Engineer: A tyrosine sits midway along the target strand that this nanobody lies against. The target is the molybdopterin synthase catalytic subunit from Pentapetalae, or possibly one domain of it.

Target sequence: MNSEDKTLVEIVDENKQIELAKYINYVSAPQAGAIATFSGTTRDTFEGKTVVELRYEAYVPMAIRNLKSICSSARSSWDLHSIAVAHRVGLVPVGETSVFISVSATHRADALDACKFLIDEL

Starting nanobody: EVQLVESGGRLVRTGGSLRLSCAASGFTFSSYAMGWFRQAPGKEREVVAAISSGGFITIHASFVKGRFTISRDNAKNTVYLQMNSLKPEDTAVYYCAAIRSLFSPLRDEYDYWGQGTQVTVSS

Backbone model:
Amino acid sequence: MNSEDKTLVEIVDENKQIELAKYINYVSAPQAGAIATFSGTTRDTFEGKTVVELRYEAYVPMAIRNLKSICSSARSSWDLHSIAVAHRVGLVPVGETSVFISVSATHRADALDACKFLIDEL
Amino acid sequence: EVQLVESGGRLVRTGGSLRLSCAASGFTFSSYAMGWFRQAPGKEREVVAAISSGGFITIHASFVKGRFTISRDNAKNTVYLQMNSLKPEDTAVYYCAAIRSLFSPLRDEYDYWGQGTQVTVSS
């Protein structure tokens, strides 16, 4: 496991939206033939009813350490170039992204499989 | 067999406190996000709080306004809900639930559910 590989993990403050392009650009490279991404968003309704407002909270130092450990596990299973994970805290408005994952690899299967693994582990 | 067993629900006076527990078995607890839901008579089940598998990211419904805190102990396969400053409006059956991922929305994507514990808050 190598946390010094190109991996970015951030907890994004309440007053900021997750800037998706930042994380896509972070994982981009000429030698990476595939980028897989996931954006988790809050839905506006569920079963015809308004979704209850949710407040996300994190103990930031340990959340970052935990997320980095999950990224290292993905690298042990798939041949990846770069990983970026951003998780927002505080009140996240409907339609805005609460979590974003970006993974690059030479081959699309590795990028897609690792992205799915990261989604399931977060 | 997966089991989620809630406990700790009882009658309490307005302003009181309760701690709910949910003991989990039959799955790898540390790999699951956990949630607490409640359902009052004649109302739909609603999310109260949720916690990531590692315990470092939590979600609380805005209506709890800091009165409730979710926590977990992965060594004991248990998730907790500390409820303070209880109000009559908090009267409901409280359910524990488990899901692989802590992404929105919480309600219809949970894999496993407990049978519930009754909390009653009197005036």

How do they meet?

Analyst: That tyrosine is Tyr56. The binder's CDR2 and adjoining framework form backbone hydrogen bonds along target Glu53 to Tyr59, while CDR3 reaches target Phe38, Arg43, Ile119 and Glu121. Numbering is sequential along each chain, not an antibody scheme. All structures and outcomes here are computed predictions, untested by experiment.

Engineer: The start is our first parent, the design to beat. What about binder substitutions I57L and I59T? Ile57 rests on target His87, and Ile59 on target Leu54 and Tyr56.

Analyst: The variant ranks about level, so the parent stays. Leu57 keeps His87 and adds target Ala58. Thr59 keeps Tyr56 and loses Leu54, but hydrogen-bonds to target Arg55's backbone. Gains and losses may cancel.

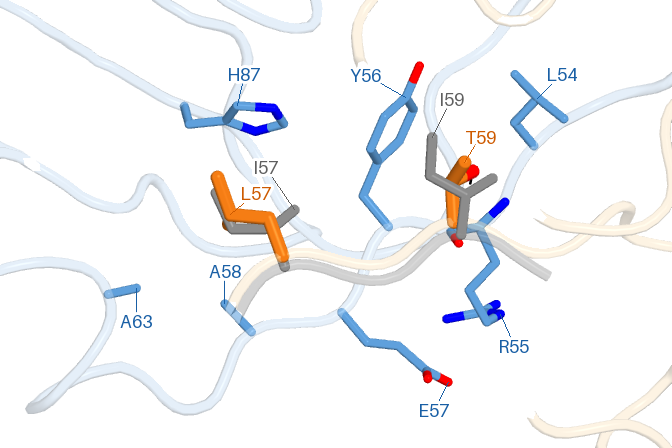
I57L and I59T near target Leu54, Tyr56 and His87, with old side chains gray, new ones orange and target residues blue. Throughout, dashed lines are the polar contacts of just the one model drawn; only those that persist from model to model count as bonds in the text.

Engineer: And F56L with R100D? Phe56 lies against target Met62, Ala63 and Asn66 and pairs backbones with Tyr59. Arg100 forms a salt bridge with target Glu121.

Analyst: This ranks lower, with no dependable pose. Leucine may cover the helix less fully, and aspartate could repel Glu121.

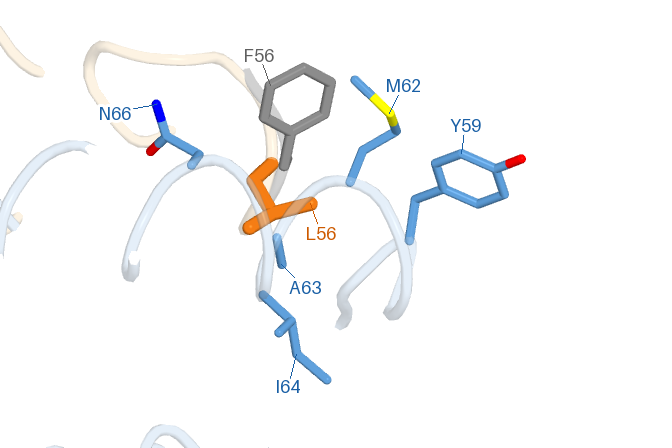
F56L laid onto the parent's pose, near target Met62, Ala63 and Asn66.

Engineer: Suppose F56L comes with L102V, where Leu102 just grazes target Leu122?

Analyst: Lower again, and the placement is uncertain. Losing the aromatic ring is the common suspect, though neither trial isolates it.

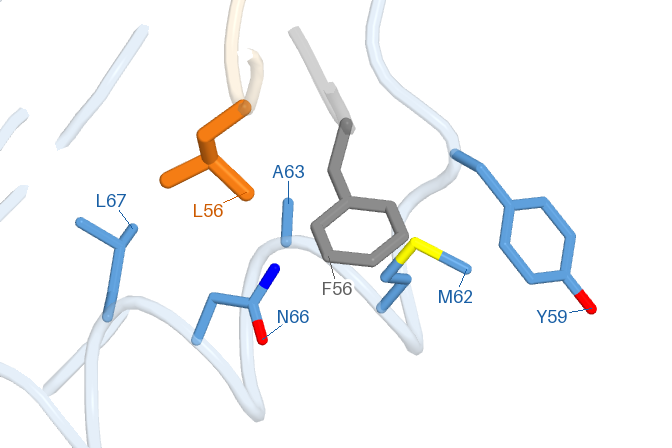
F56L beside target Tyr59, Met62 and Asn66.

Engineer: What about T58H and S104H? Thr58 hydrogen-bonds to target Glu57 through backbone and side chain, while Ser104 has no steady partner.

Analyst: The pair ranks lower. Its contacts are unresolved, but a ring at position 58 might crowd the paired strands.

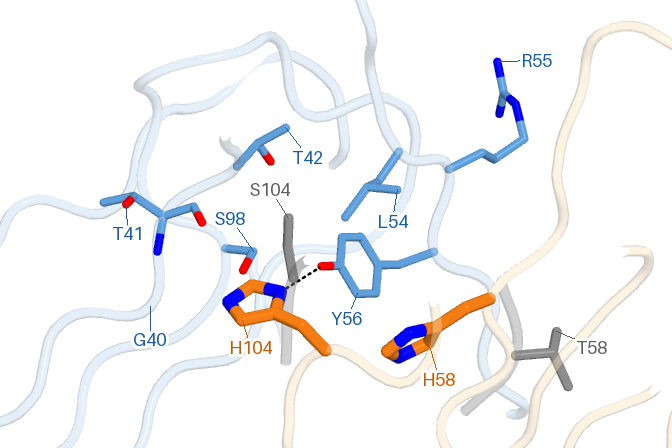
S104H and T58H with target Thr41, Leu54 and Tyr56.

Engineer: How do I57N and T58E fare, replacing the partners of target His87 and Glu57?

Analyst: They rank below the parent, without a clear pose. Asparagine gives up hydrophobic surface, and the new glutamate may repel Glu57.

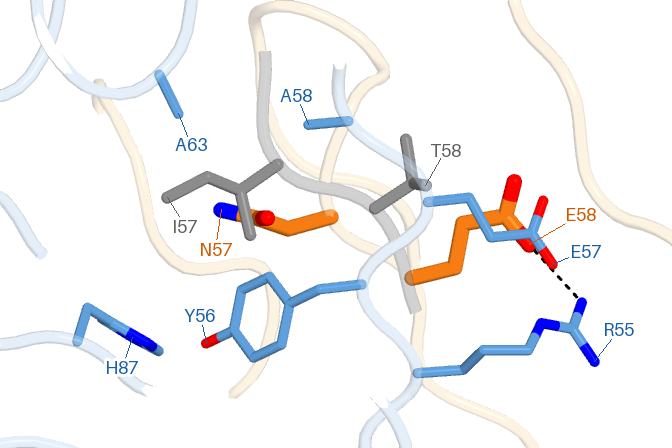
I57N and T58E near target Glu57, Ala58 and His87.

Engineer: Take I57H with F103Y. Besides the His87 contact, that involves Phe103, which sits against target Phe38 and Ile119.

Analyst: It ranks lower, and no pose is convincing. A polar ring may suit position 57 poorly, but the two effects aren't separated.

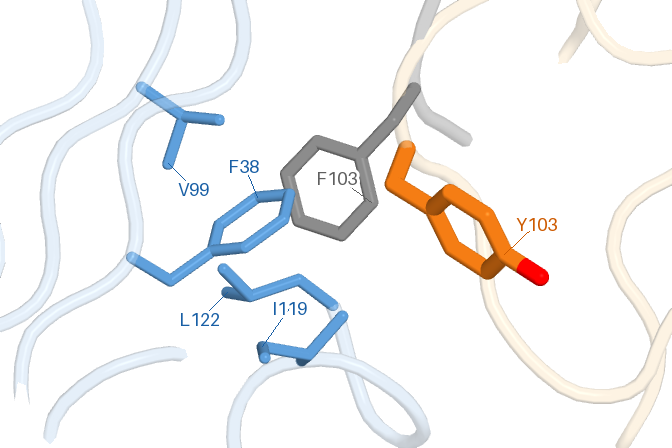
F103Y among target Phe38, Val99, Ile119 and Leu122.

Engineer: What if F103Y is paired with S104R, at the unpartnered serine?

Analyst: The rank hardly moves, and the parent stays. In a shifted pose, Tyr103 meets target Phe38, Val99 and Leu122 and hydrogen-bonds to His87. Arg104 brushes target Ile119 and Asp120, while binder Glu109 loses its salt bridge to target Arg43. Tyrosine seems tolerable, which casts suspicion on I57H in the previous trial.

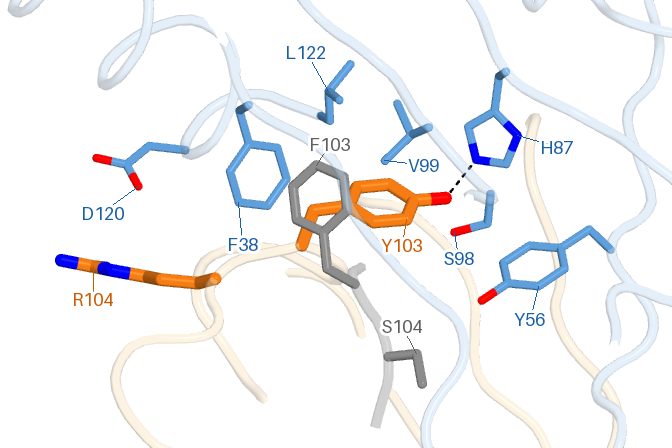
F103Y and S104R near target Phe38, His87 and Asp120.

Engineer: F103G removes that ring from target Phe38 and Ile119, and R107D changes a residue with no stable contact. What happens?

Analyst: They rank about the same, and neither is kept. Gly103 only skims target Ser98, and Asp107 finds no partner. The contacts don't explain why losing the ring costs so little.

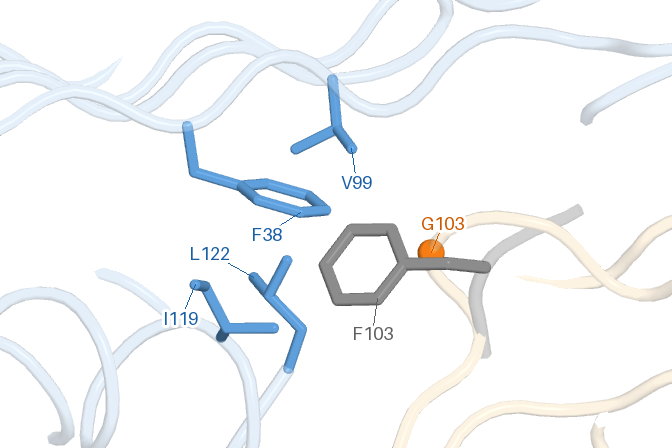
F103G with target Phe38, Ile119 and Leu122.

Engineer: And S53K with F56R? Ser53 lightly touches target Glu121, and Phe56 covers the helix around target Met62.

Analyst: That variant ranks lower and has no settled placement. Charged arginine is plausibly a poor replacement on a largely nonpolar patch, though the lysine could contribute.

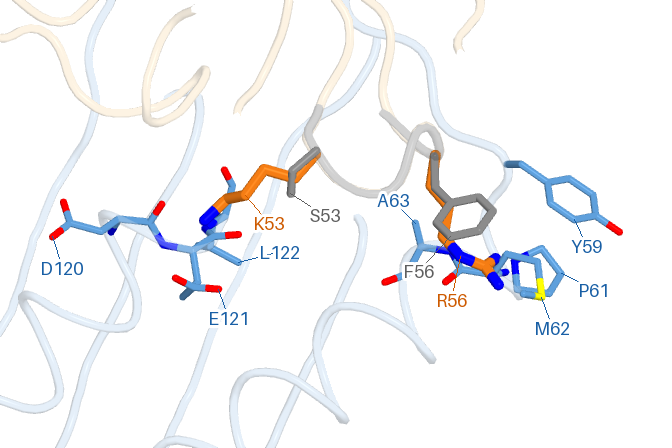
F56R and S53K laid onto the parent's pose, near target Met62, Ala63 and Glu121.

Engineer: How about T58R and L102T, at the bonds to target Glu57 and the faint contact with target Leu122?

Analyst: The rank is lower, with no trustworthy pose. Arginine complements Glu57 in charge, so its length may be the trouble, or else the polar threonine at 102.

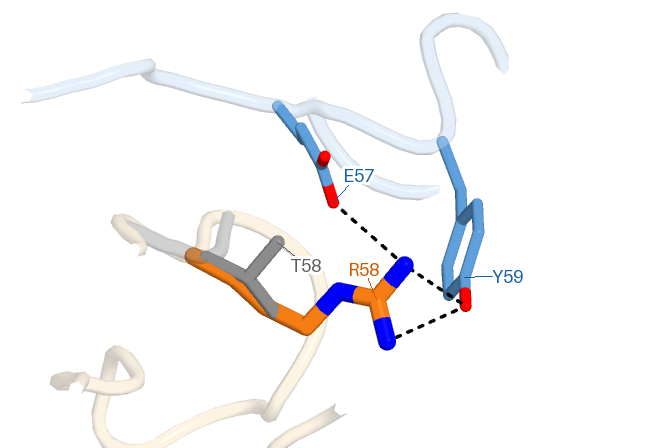
T58R beside target Glu57 and Tyr59.

Engineer: What do L106Y and R107S do? Neither old CDR3 residue touches the target consistently.

Analyst: They rank higher and give us a new parent. Tyr106 lies against target Arg43 and hydrogen-bonds to its backbone, while Ser107 stays free. Binder Ile57, Ser101 and Leu102 gain contacts with target Ala63, Asp120 and Phe38 respectively, although Glu109's salt bridge goes. The tyrosine may anchor the loop, but removing arginine could also help.

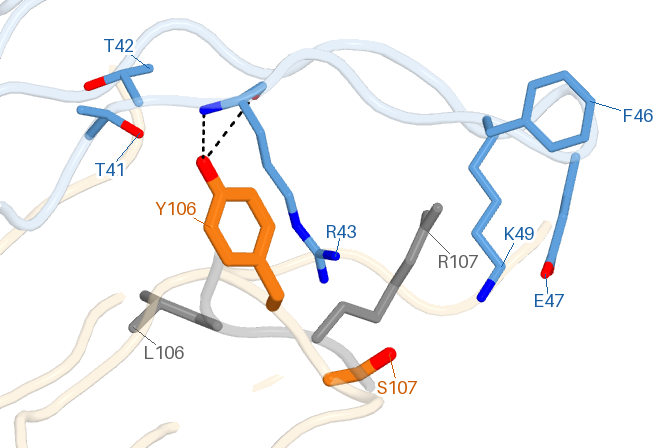
L106Y and R107S near target Thr42, Arg43 and Phe46.

Engineer: On that parent, consider S31R and I57L. Ser31 in CDR1 grazes target Asp120, and Ile57 now contacts target Ala63 and His87.

Analyst: The result ranks higher, and both carry forward. Arg31 forms a salt bridge with target Glu121, and Leu57 adds target Ala58. Binder Glu44 and Tyr106 also pick up target Phe46 and Thr45 respectively. Charge pairing with the acidic patch is a plausible reason, though it isn't isolated.

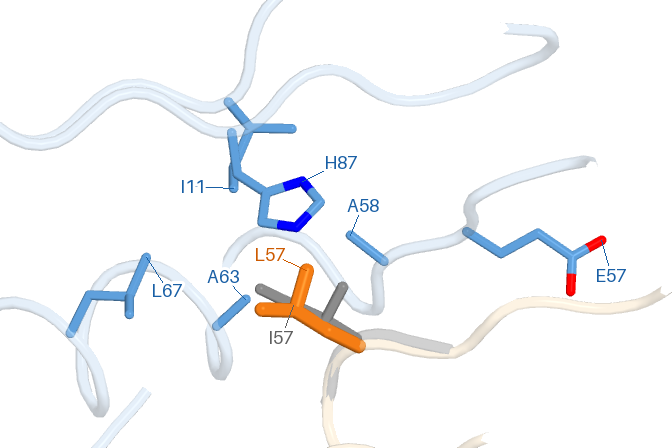
I57L among target Ala58, Ala63 and His87.

Engineer: What of S101D and D108R? Ser101 hydrogen-bonds to target Asp120, and Asp108 now forms a salt bridge with target Arg43.

Analyst: They rank far lower, and the pose becomes unreliable. Each substitution would put like charges together where there is a favorable pairing, so repulsion is the likely cause.

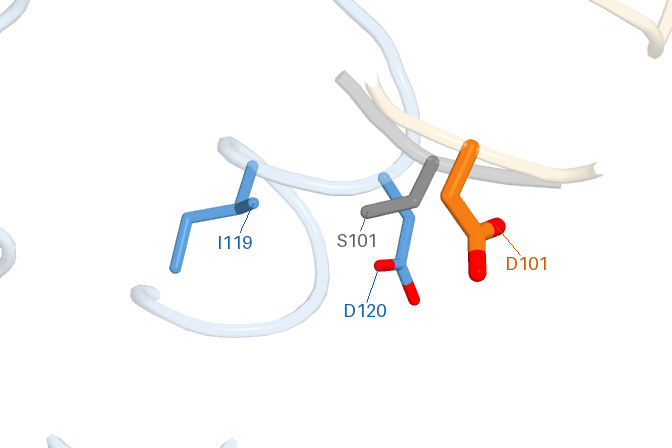
S101D beside target Ile119 and Asp120.

Engineer: And F56M with T58K, replacing the ring on the target helix and the threonine bonded to target Glu57?

Analyst: This falls far lower than the parent. Both backbone pairings survive, and Met56 still reaches the helix. However, packing against target Tyr59 and the extra bond to Glu57 disappear, as do the recent Phe46 and Thr45 contacts. Flexible chains may fit less snugly than a flat ring and a compact threonine.

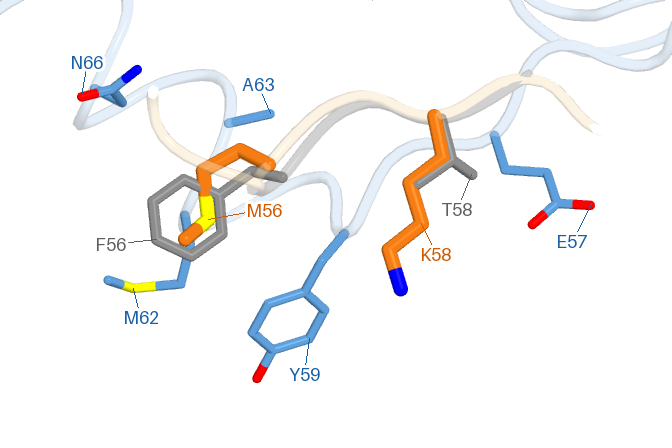
F56M and T58K near target Glu57, Tyr59 and Met62.

Engineer: How about T58N and I59F? Thr58 has those Glu57 bonds, and Ile59 rests on target Leu54 and Tyr56.

Analyst: This pair ranks higher and is kept. Asn58 retains only the backbone bond, and Phe59 meets the same two residues as isoleucine. Binder Glu44 trades target Phe46 for Lys49, and Tyr106 loses target Thr45. The larger ring may cover Leu54 and Tyr56 better, but the contacts alone don't explain the gain.

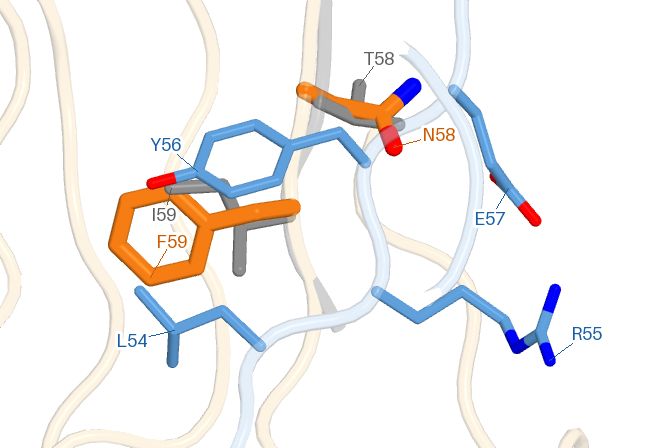
I59F and T58N along target Leu54, Arg55, Tyr56 and Glu57.

Engineer: Which design is best overall?

Analyst: The one carrying S31R, I57L, T58N, I59F, L106Y and R107S. It ranks far higher than the start, with a confidently predicted interface.

Its sequence: EVQLVESGGRLVRTGGSLRLSCAASGFTFSRYAMGWFRQAPGKEREVVAAISSGGFLNFHASFVKGRFTISRDNAKNTVYLQMNSLKPEDTAVYYCAAIRSLFSPYSDEYDYWGQGTQVTVSS

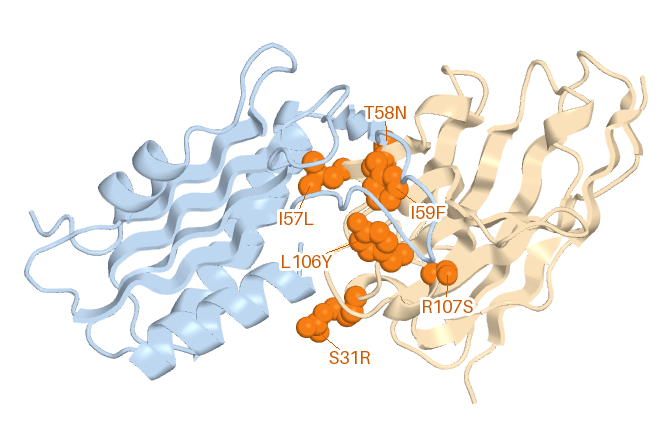
The whole final complex, with the target pale blue, the binder pale orange and side chains that differ from the start as orange spheres.

Engineer: So what does this target want from a binder?

Analyst: The predictions favor backbone pairing along target Glu53 to Tyr59, supported by hydrophobic side chains. In the binder, that means aromatic Phe56 against the helix, an aliphatic residue at 57 by target His87, a compact, neutral one at 58, and Phe59 over target Leu54 and Tyr56. They also favor binder Arg31 and Arg100 facing target Glu121, Ser101 bonding to target Asp120, and Tyr106 against target Arg43. Binder position 103 appears permissive.

Since substitutions come in pairs, individual preferences remain inferences. With that caution, the predictions argue against removing the binder's ring at 56, making 57 polar, placing bulky or charged residues at 58, or confronting target Asp120 and Arg43 with their own charges.